# Substitutions in a minibinder against an Asgard HTH-type transcriptional regulator

The target is an HTH-type transcriptional regulator from the Asgard group.

Target sequence: MSEIIDDSQEEIPIVDTIYSIFRDSTRRKILTLLGNMKLTADELTKELGISRPAVEKHLKQMLEIGLIERKADTYPTLKYIYTIPSPGLELLSNVRDSIDTFISSLREEYTRRLENEEQMYVLGMSSKDRYEAIKKSYSSILERLQK

Starting binder sequence: QRFRSLSGRELARRVRRRLFRKYGSRVDILELLIAEFLEDIFEDSEDAEEIFEHFERYVEKQIEKQQ

A model of the two together, with the target as the first chain:
Amino acid sequence: MSEIIDDSQEEIPIVDTIYSIFRDSTRRKILTLLGNMKLTADELTKELGISRPAVEKHLKQMLEIGLIERKADTYPTLKYIYTIPSPGLELLSNVRDSIDTFISSLREEYTRRLENEEQMYVLGMSSKDRYEAIKKSYSSILERLQK
Amino acid sequence: QRFRSLSGRELARRVRRRLFRKYGSRVDILELLIAEFLEDIFEDSEDAEEIFEHFERYVEKQIEKQQ
Repeated sequence: MSEIIDDSQEEIPIVDTIYSIFRDSTRRKILTLLGNMKLTADELTKELGISRPAVEKHLKQMLEIGLIERKADTYPTLKYIYTIPSPGLELLSNVRDSIDTFISSLREEYTRRLENEEQMYVLGMSSKDRYEAIKKSYSSILERLQK
Repeated sequence: QRFRSLSGRELARRVRRRLFRKYGSRVDILELLIAEFLEDIFEDSEDAEEIFEHFERYVEKQIEKQQ
């Protein structure tokens, strides 16, 4: 049997569920906060400046896949304290490292390309028009990558 | 000169679809997430197509290393 290739868009693979969790900027902010401290929904609402129902919806989505967890604190009143369990922390660390590694490799590559094109121009092997166009493009890329 | 062909969001979707069609589950989810962050960085950039072409080659190289 040939390898199974999933090109169907009718199903929601676990990959797409995780993907959708991470692409939302608010959920990424929640995960950053929970990676540094344990928080209630009220505390998250204050930190994010969005509505409590919006926070609860984001938390529910992440709870459902096990990316975060909560514990009841019953004194003096019931409230839930949210945390990221170890598997979630490991995933977040891997995501951050992967992105940083790729961004670093891009900066190195375009720095190298720019230096090479500058050298070619100095040696008379590249026209002024070519050099200026490439310098503009690569410098713009490098500037954006420093954000 | 003022021409932007595709947004970073549209480019990320196209790259993800091509990689998934060609390689399926061998595409690492972390690499797909990099495409989303590149979308944010290059959303309104004239250089977005070049960056996503570079990214796509990077992902293909990583998949080939895994055998």

All structures and binding outcomes described here are computed predictions, not measurements.

## H54F

H54F produces tighter predicted binding and is carried forward. On binder helix 3, histidine lies against the target's F102, L106 and E109. Phenylalanine keeps these neighbors and adds target S105, which binder Y58 now also touches. A fully nonpolar ring probably suits the hydrophobic surface of F102 and L106 better than a polar imidazole does.

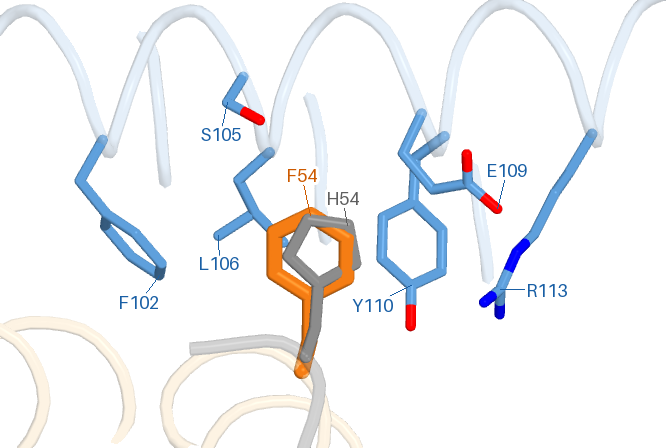
H54F beside target F102, S105, L106 and E109, with the old side chain in gray, the new one in orange and target residues in blue. These views use one predicted model apiece and draw its polar contacts as dashes; a bond that most other predictions lack is treated as absent in the text.

## F37E

F37E is predicted to bind more loosely than the best design so far and is dropped. The helix 2 phenylalanine touches target R28 and I99, whereas glutamate retains only I99, and the binder shifts on the target. No salt bridge to R28 forms, so the likely cost is an unpaired charge against a hydrophobic side chain.

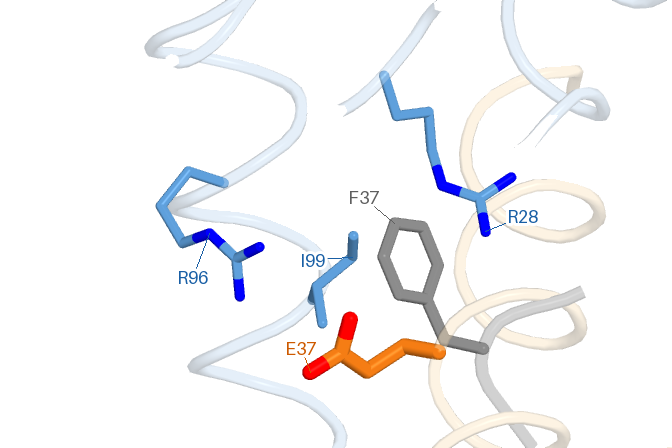
F37E with target R28, R96 and I99.

## I34L

In terms of predicted binding, I34L is a large step backward and is not kept. Isoleucine on helix 2 rests against target I99 and F102; with leucine, the binder cannot be placed reliably. The two side chains are the same size, which suggests that the position of the branch matters here.

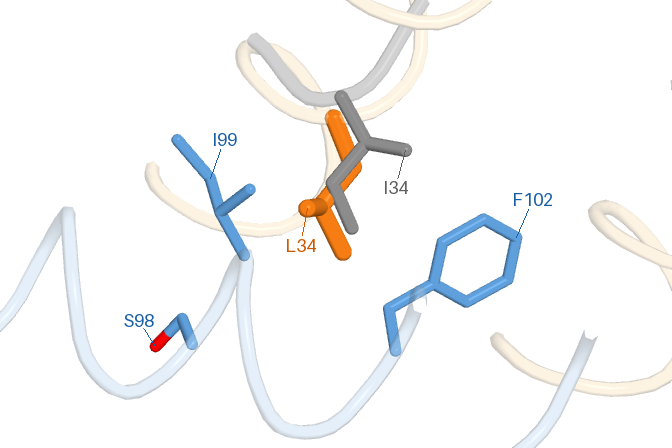
I34L with target S98, I99 and F102.

## Y58F

Y58F renders the binder far less potent in modelled binding, so tyrosine stays. Either ring on helix 3 contacts target F102 and S105, and elsewhere binder F20 loses touch with target E11. The substitution removes only a hydroxyl, and the contacts do not explain so large a loss.

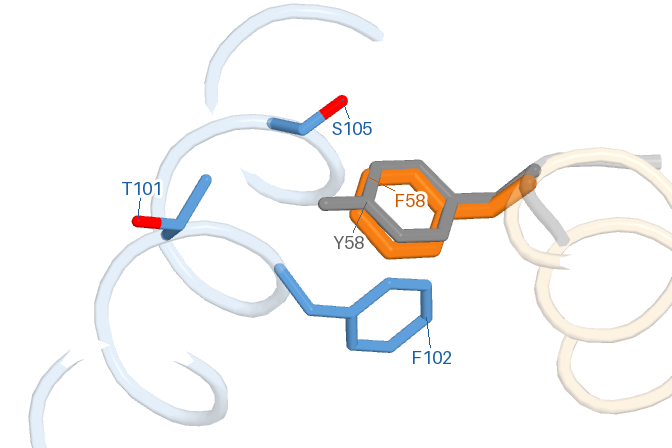
Y58F with target T101, F102 and S105.

## Y58M

What Y58M produces is much weaker predicted binding, and the candidate is discarded. A flexible thioether chain replaces the ring that lies against target F102 and S105, and no dependable complex emerges. Since phenylalanine also fares poorly, hydrophobicity alone seems insufficient at this position.

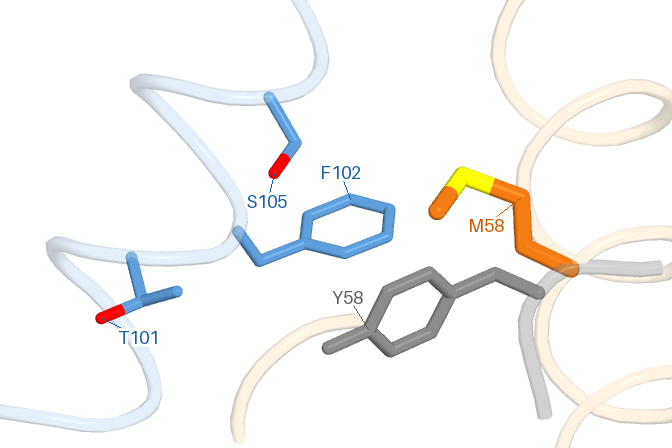
Y58M with target T101, F102 and S105.

## I29V/L30V/I51F

I29V/L30V/I51F is expected to bind far more loosely than the best design so far and is set aside. On helix 2, I29 contacts target V15 and Y19, while L30 grazes target L91 and V95. On helix 3, I51 sits among target L106, Y110 and I141.

The candidate has no reliable bound arrangement. The valines may leave gaps, or the phenylalanine may crowd its site, but these effects cannot be separated.

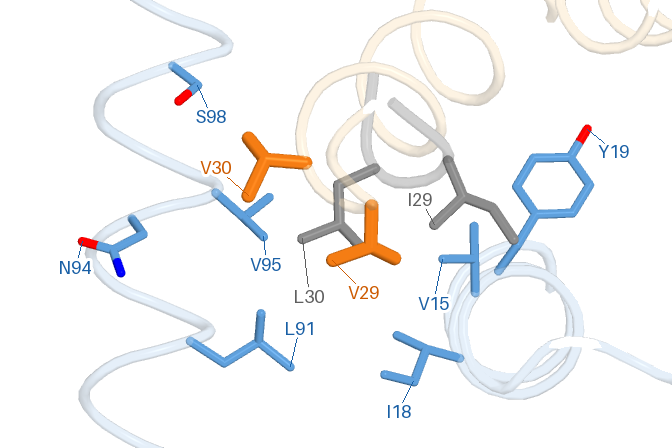
I29V and L30V with target V15, Y19, L91 and V95.

## F55I

For modelled binding, F55I is a major setback, and F55 is retained. This helix 3 ring meets target F102, and with isoleucine the binder's placement becomes uncertain. A shorter, β-branched side chain plausibly cannot reproduce the aromatic contact, although an effect on the binder's own fold is also possible.

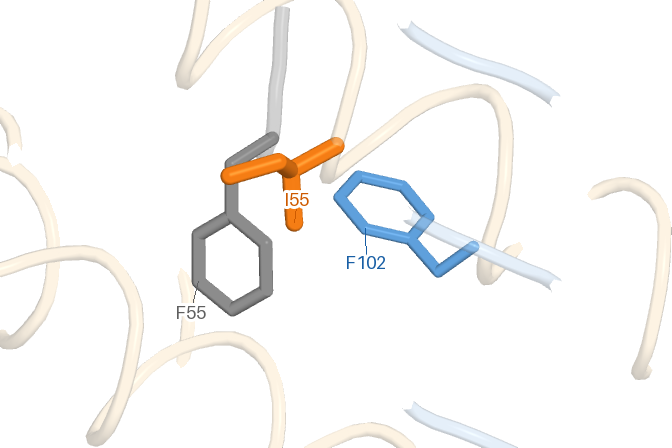
F55I with target F102.

## E36L

E36L makes the binder more potent in predicted binding and joins H54F in the best design so far. The helix 2 glutamate forms a salt bridge with target R23. Leucine gives up that charge pair but still touches R23, and it also reaches target Y19 and F22. Covering these aromatic rings appears to be worth more than the salt bridge.

Nearby, binder R16 comes against target Y19, binder E39 hydrogen-bonds to the same tyrosine, and binder F37 reaches target I103.

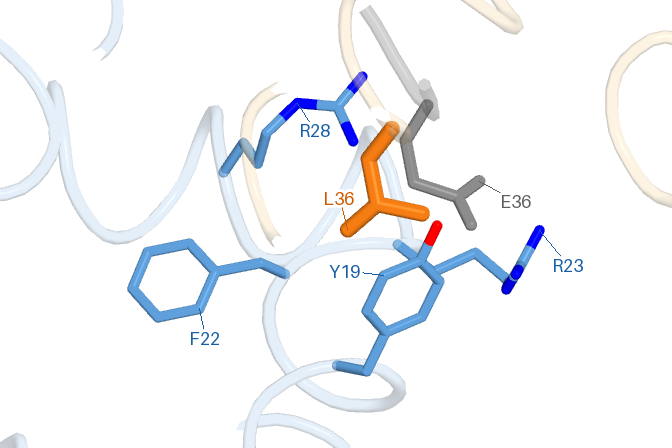
E36L with target Y19, F22, R23 and R28.

## A35L

A35L leaves predicted binding essentially unaltered and is not adopted. Alanine and leucine alike only brush target Y19 from this helix 2 position, so the added bulk seems to find little to cover. Elsewhere, binder R17 gains a salt bridge to target D7 and binder L33 loses target I18, with no clear net effect.

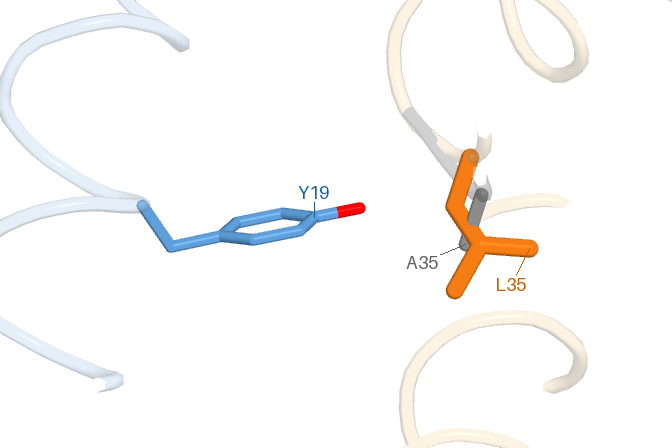
A35L with target Y19.

## R21K/L36Y/F42A

R21K/L36Y/F42A is computed to bind much more loosely than the best design so far and is rejected. On helix 1, lysine does not maintain the arginine's contact with target Q9. On helix 2, Y36 keeps target Y19 but loses F22 and R23, and A42 gives up the ring's contacts with target I141, R144 and L145.

Hydrogen bonds from binder E39 to target Y19 and from binder E50 to target Y110 also disappear. Poorer packing at separate patches is a likely cause, though no single substitution can be blamed.

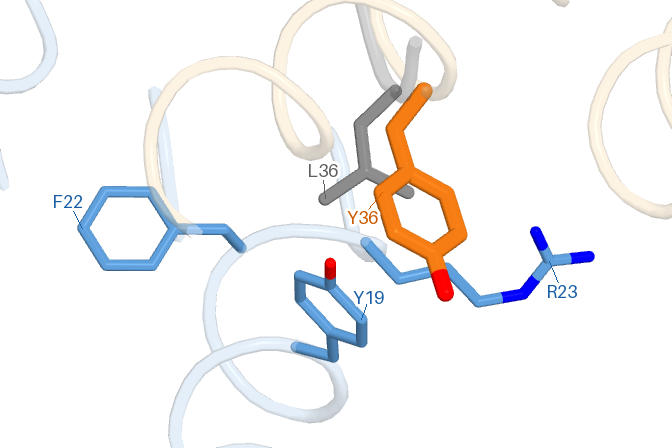
L36Y with target Y19, F22 and R23.

## I29W/F37V

In terms of predicted binding, I29W/F37V is neither a gain nor a loss, and neither substitution is kept. Where I29 touches only target V15, tryptophan also reaches I18 and L91. Further along helix 2, V37 keeps target I99 but loses I103.

A gain at one site may offset a loss at the other, or both may be nearly neutral. In this combination, at least, position 37 tolerates a small nonpolar residue.

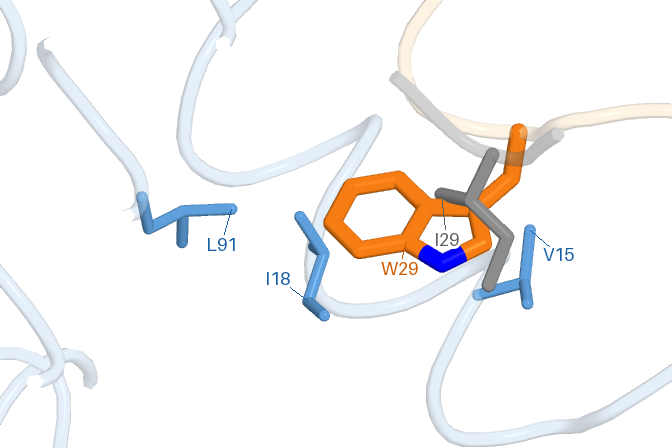
I29W with target V15, I18 and L91.

## L30F/I34W/E50A

L30F/I34W/E50A sharply reduces the binder's predicted potency and is not carried forward. On helix 2, F30 extends the leucine's contact with target N94 to L91, V95 and S98. W34 keeps target S98, I99 and F102 and adds a hydrogen bond to S98. On helix 3, A50 loses the glutamate's hydrogen bond to target Y110 and its salt bridge to target R113.

The large rings may fit poorly despite their added contacts, or the lost polar interactions may dominate. This candidate does not distinguish the two.

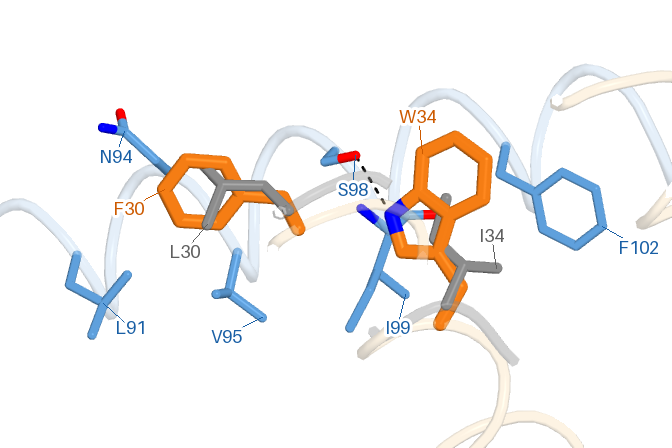
I34W and L30F with target L91, N94, V95, S98, I99 and F102.

## L36R/L38P

L36R/L38P yields far weaker modelled binding and is discarded. The helix 2 leucines cover target Y19, F22 and R23 from position 36 and target F102 from position 38, and the candidate has no trustworthy docked structure. Arginine would bring a positive charge near target R23, while proline lacks the backbone hydrogen-bond donor that the middle of a helix needs. Either could account for the loss.

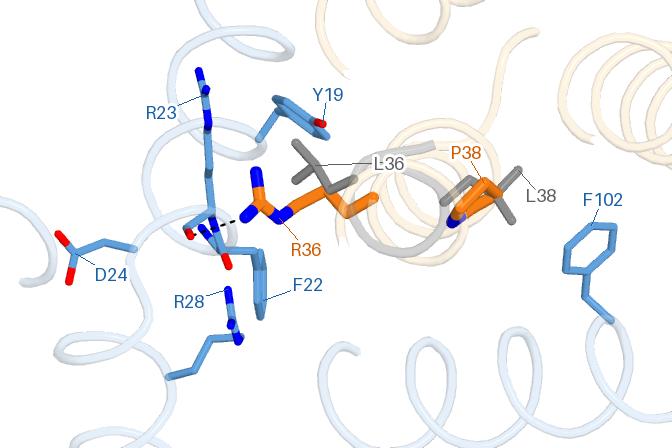
L36R and L38P with target Y19, F22, R23 and F102.

## L33V

L33V is probably indistinguishable from the best design so far in predicted binding, and leucine stays. The shorter valine on helix 2 keeps target F22 and V95 but no longer reaches I18 or Y19. Binder L30 picks up target V95, while binder F37 loses target I103. The contacts that valine preserves may be the more important ones at this position.

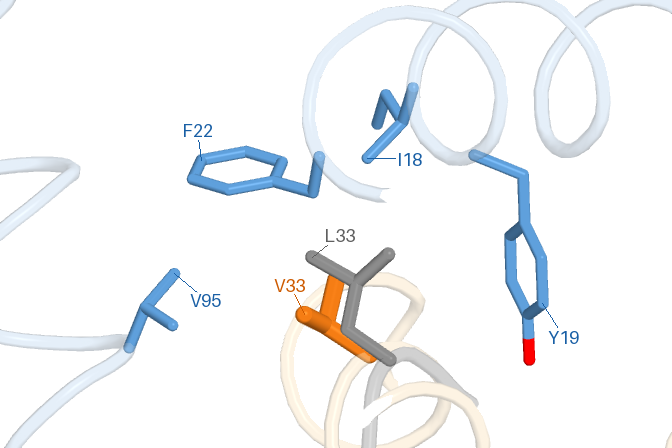
L33V with target I18, Y19, F22 and V95.

## L30K/I34L/F55A

For computed binding, L30K/I34L/F55A is a large step backward and is dropped. K30 adds target V95 and S98 to the existing N94 contact, bringing a charged residue to a partly nonpolar surface. L34 keeps target I99 and F102 but loses S98. A55 still touches target F102, though with a methyl group in place of a ring.

The result agrees with the earlier losses from I34L and F55I, but the share of each substitution here is unknown.

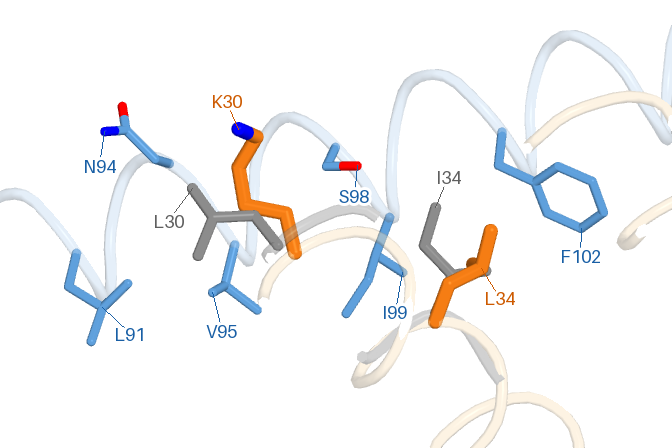
L30K and I34L with target N94, V95, S98, I99 and F102.

## E31L/D47S

E31L/D47S raises the binder's predicted potency, and both substitutions are carried forward. Position 31 on helix 2 only skims target S98, whether it holds glutamate or leucine. At the start of helix 3, S47 stays against target I141 but loses the aspartate's hydrogen bond to target S137.

Elsewhere, binder I29 gains target Y19, and binder L30 gains target V95 and a backbone hydrogen bond with S98. Binder L33 loses target I18, and binder E39 loses its hydrogen bond to target Y19. The substituted residues' own contacts do not explain the gain, which may come from reduced negative charge or a subtle reseating of helix 2.

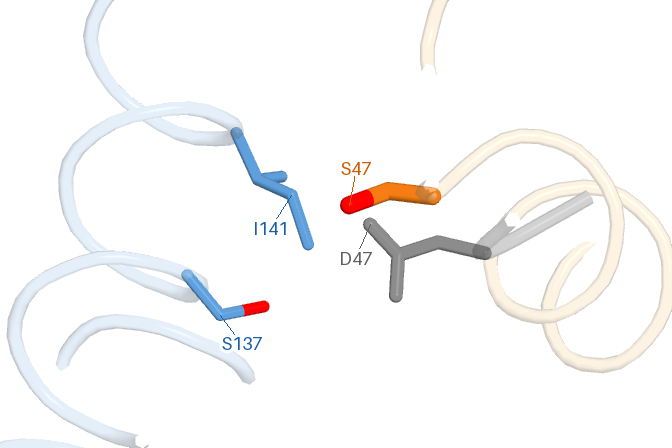
D47S with target S137 and I141.

## F37Y

F37Y produces about the same predicted binding, so phenylalanine is retained. In the best design so far, F37 touches target I99, and tyrosine also reaches I103. The site appears to accommodate the hydroxyl without benefiting from it, in contrast to its poor tolerance of glutamate.

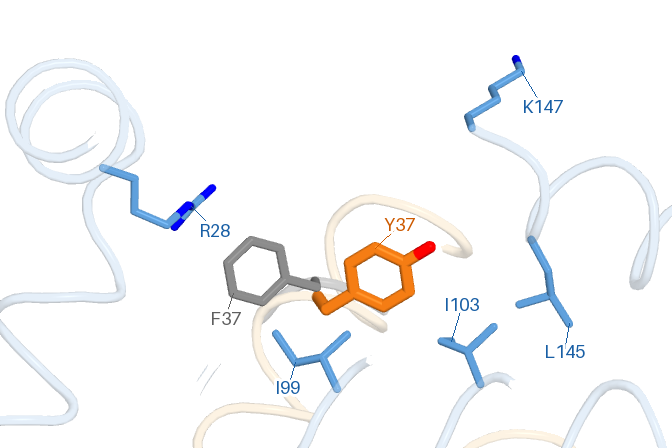
F37Y with target R28, I99, I103 and L145.

## Y58L

Y58L is predicted to bind far more loosely than the best design so far and is not kept. Tyrosine rests on target F102 and S105, whereas the leucine candidate cannot be positioned with confidence. Phenylalanine, methionine and leucine all lack the phenolic hydroxyl, which suggests that it matters, although no hydrogen bond from it to the target is evident.

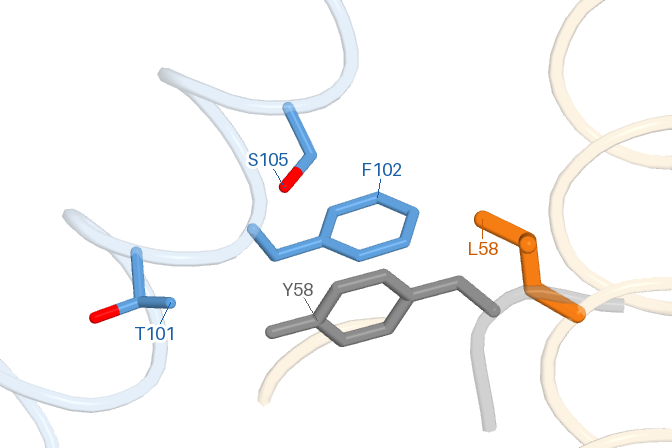
Y58L with target T101, F102 and S105.

## F20R/L38V/F42Y

In terms of predicted binding, F20R/L38V/F42Y is an improvement over the best design so far and is adopted. On helix 1, R20 exchanges the ring's contact with target E11 for a salt bridge to target D16, a sensible match for this acidic stretch. On helix 2, V38 preserves the contact with target F102.

Y42 keeps target I141 and R144, adds L106 and hydrogen-bonds to the backbone of I141. It leaves target L145, which binder F37 now touches along with F102. The new polar interactions are plausible sources of the gain, but none of the substitutions is tested alone.

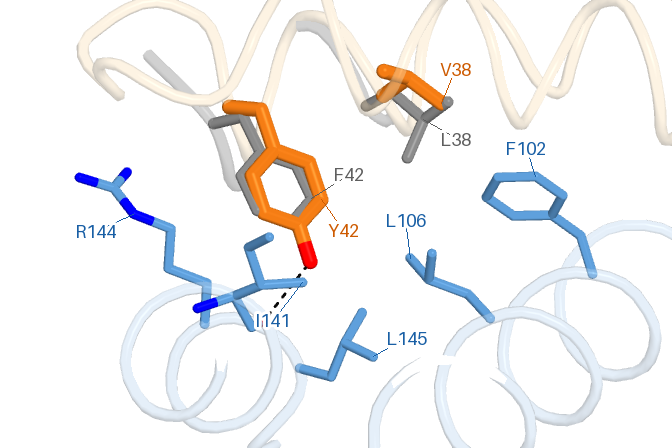
F42Y and L38V with target F102, L106, I141, R144 and L145.

## Final design

The best design overall carries F20R/E31L/E36L/L38V/F42Y/D47S/H54F. It is predicted to bind far better than the starting design, and its interface is modelled with confidence.

Final binder sequence: QRFRSLSGRELARRVRRRLRRKYGSRVDILLLLIALFVEDIYEDSESAEEIFEFFERYVEKQIEKQQ

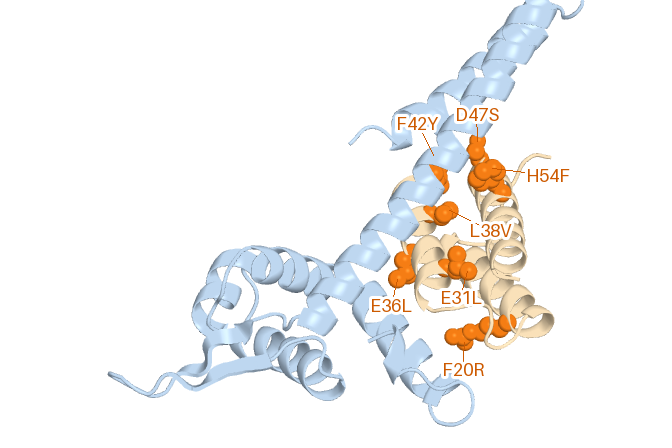
The final complex, with the target in pale blue, the binder in pale orange and side chains that differ from the start as orange spheres.

## What the predictions favor

The predictions favor a nonpolar face on binder helices 2 and 3 that surrounds target F102 with I34, F37, V38, F54, F55 and Y58. The same face extends through binder L33 and L36 to target Y19 and F22. The clearest gains, each shown by a single substitution, replace a polar residue on this face with a hydrophobic one: phenylalanine at 54 and leucine at 36.

Side-chain identity appears to matter most at binder I34, F55 and Y58, where even conservative replacements sharply weaken predicted binding. Position 33 accepts valine, and position 37 accepts tyrosine or, alongside W29, valine. Extra bulk at position 35 brings no evident benefit.

Around this core, the favored design pairs binder R20 with target D16, and binder E39, D40, D44 and E50 with target R23, R28, R144 and R113, respectively. It also has a tyrosine at 42 that reaches the backbone of target I141, and uncharged residues at 31 and 47. The individual value of these features is not isolated.

The predictions disfavor glutamate at 37, as well as combinations that put charge on the nonpolar face, introduce proline into helix 2, enlarge positions 34 or 51, or cut positions 42, 50 or 55 back to alanine. Added contacts alone do not ensure tighter predicted binding; a side chain's shape and polarity also need to suit the patch it covers.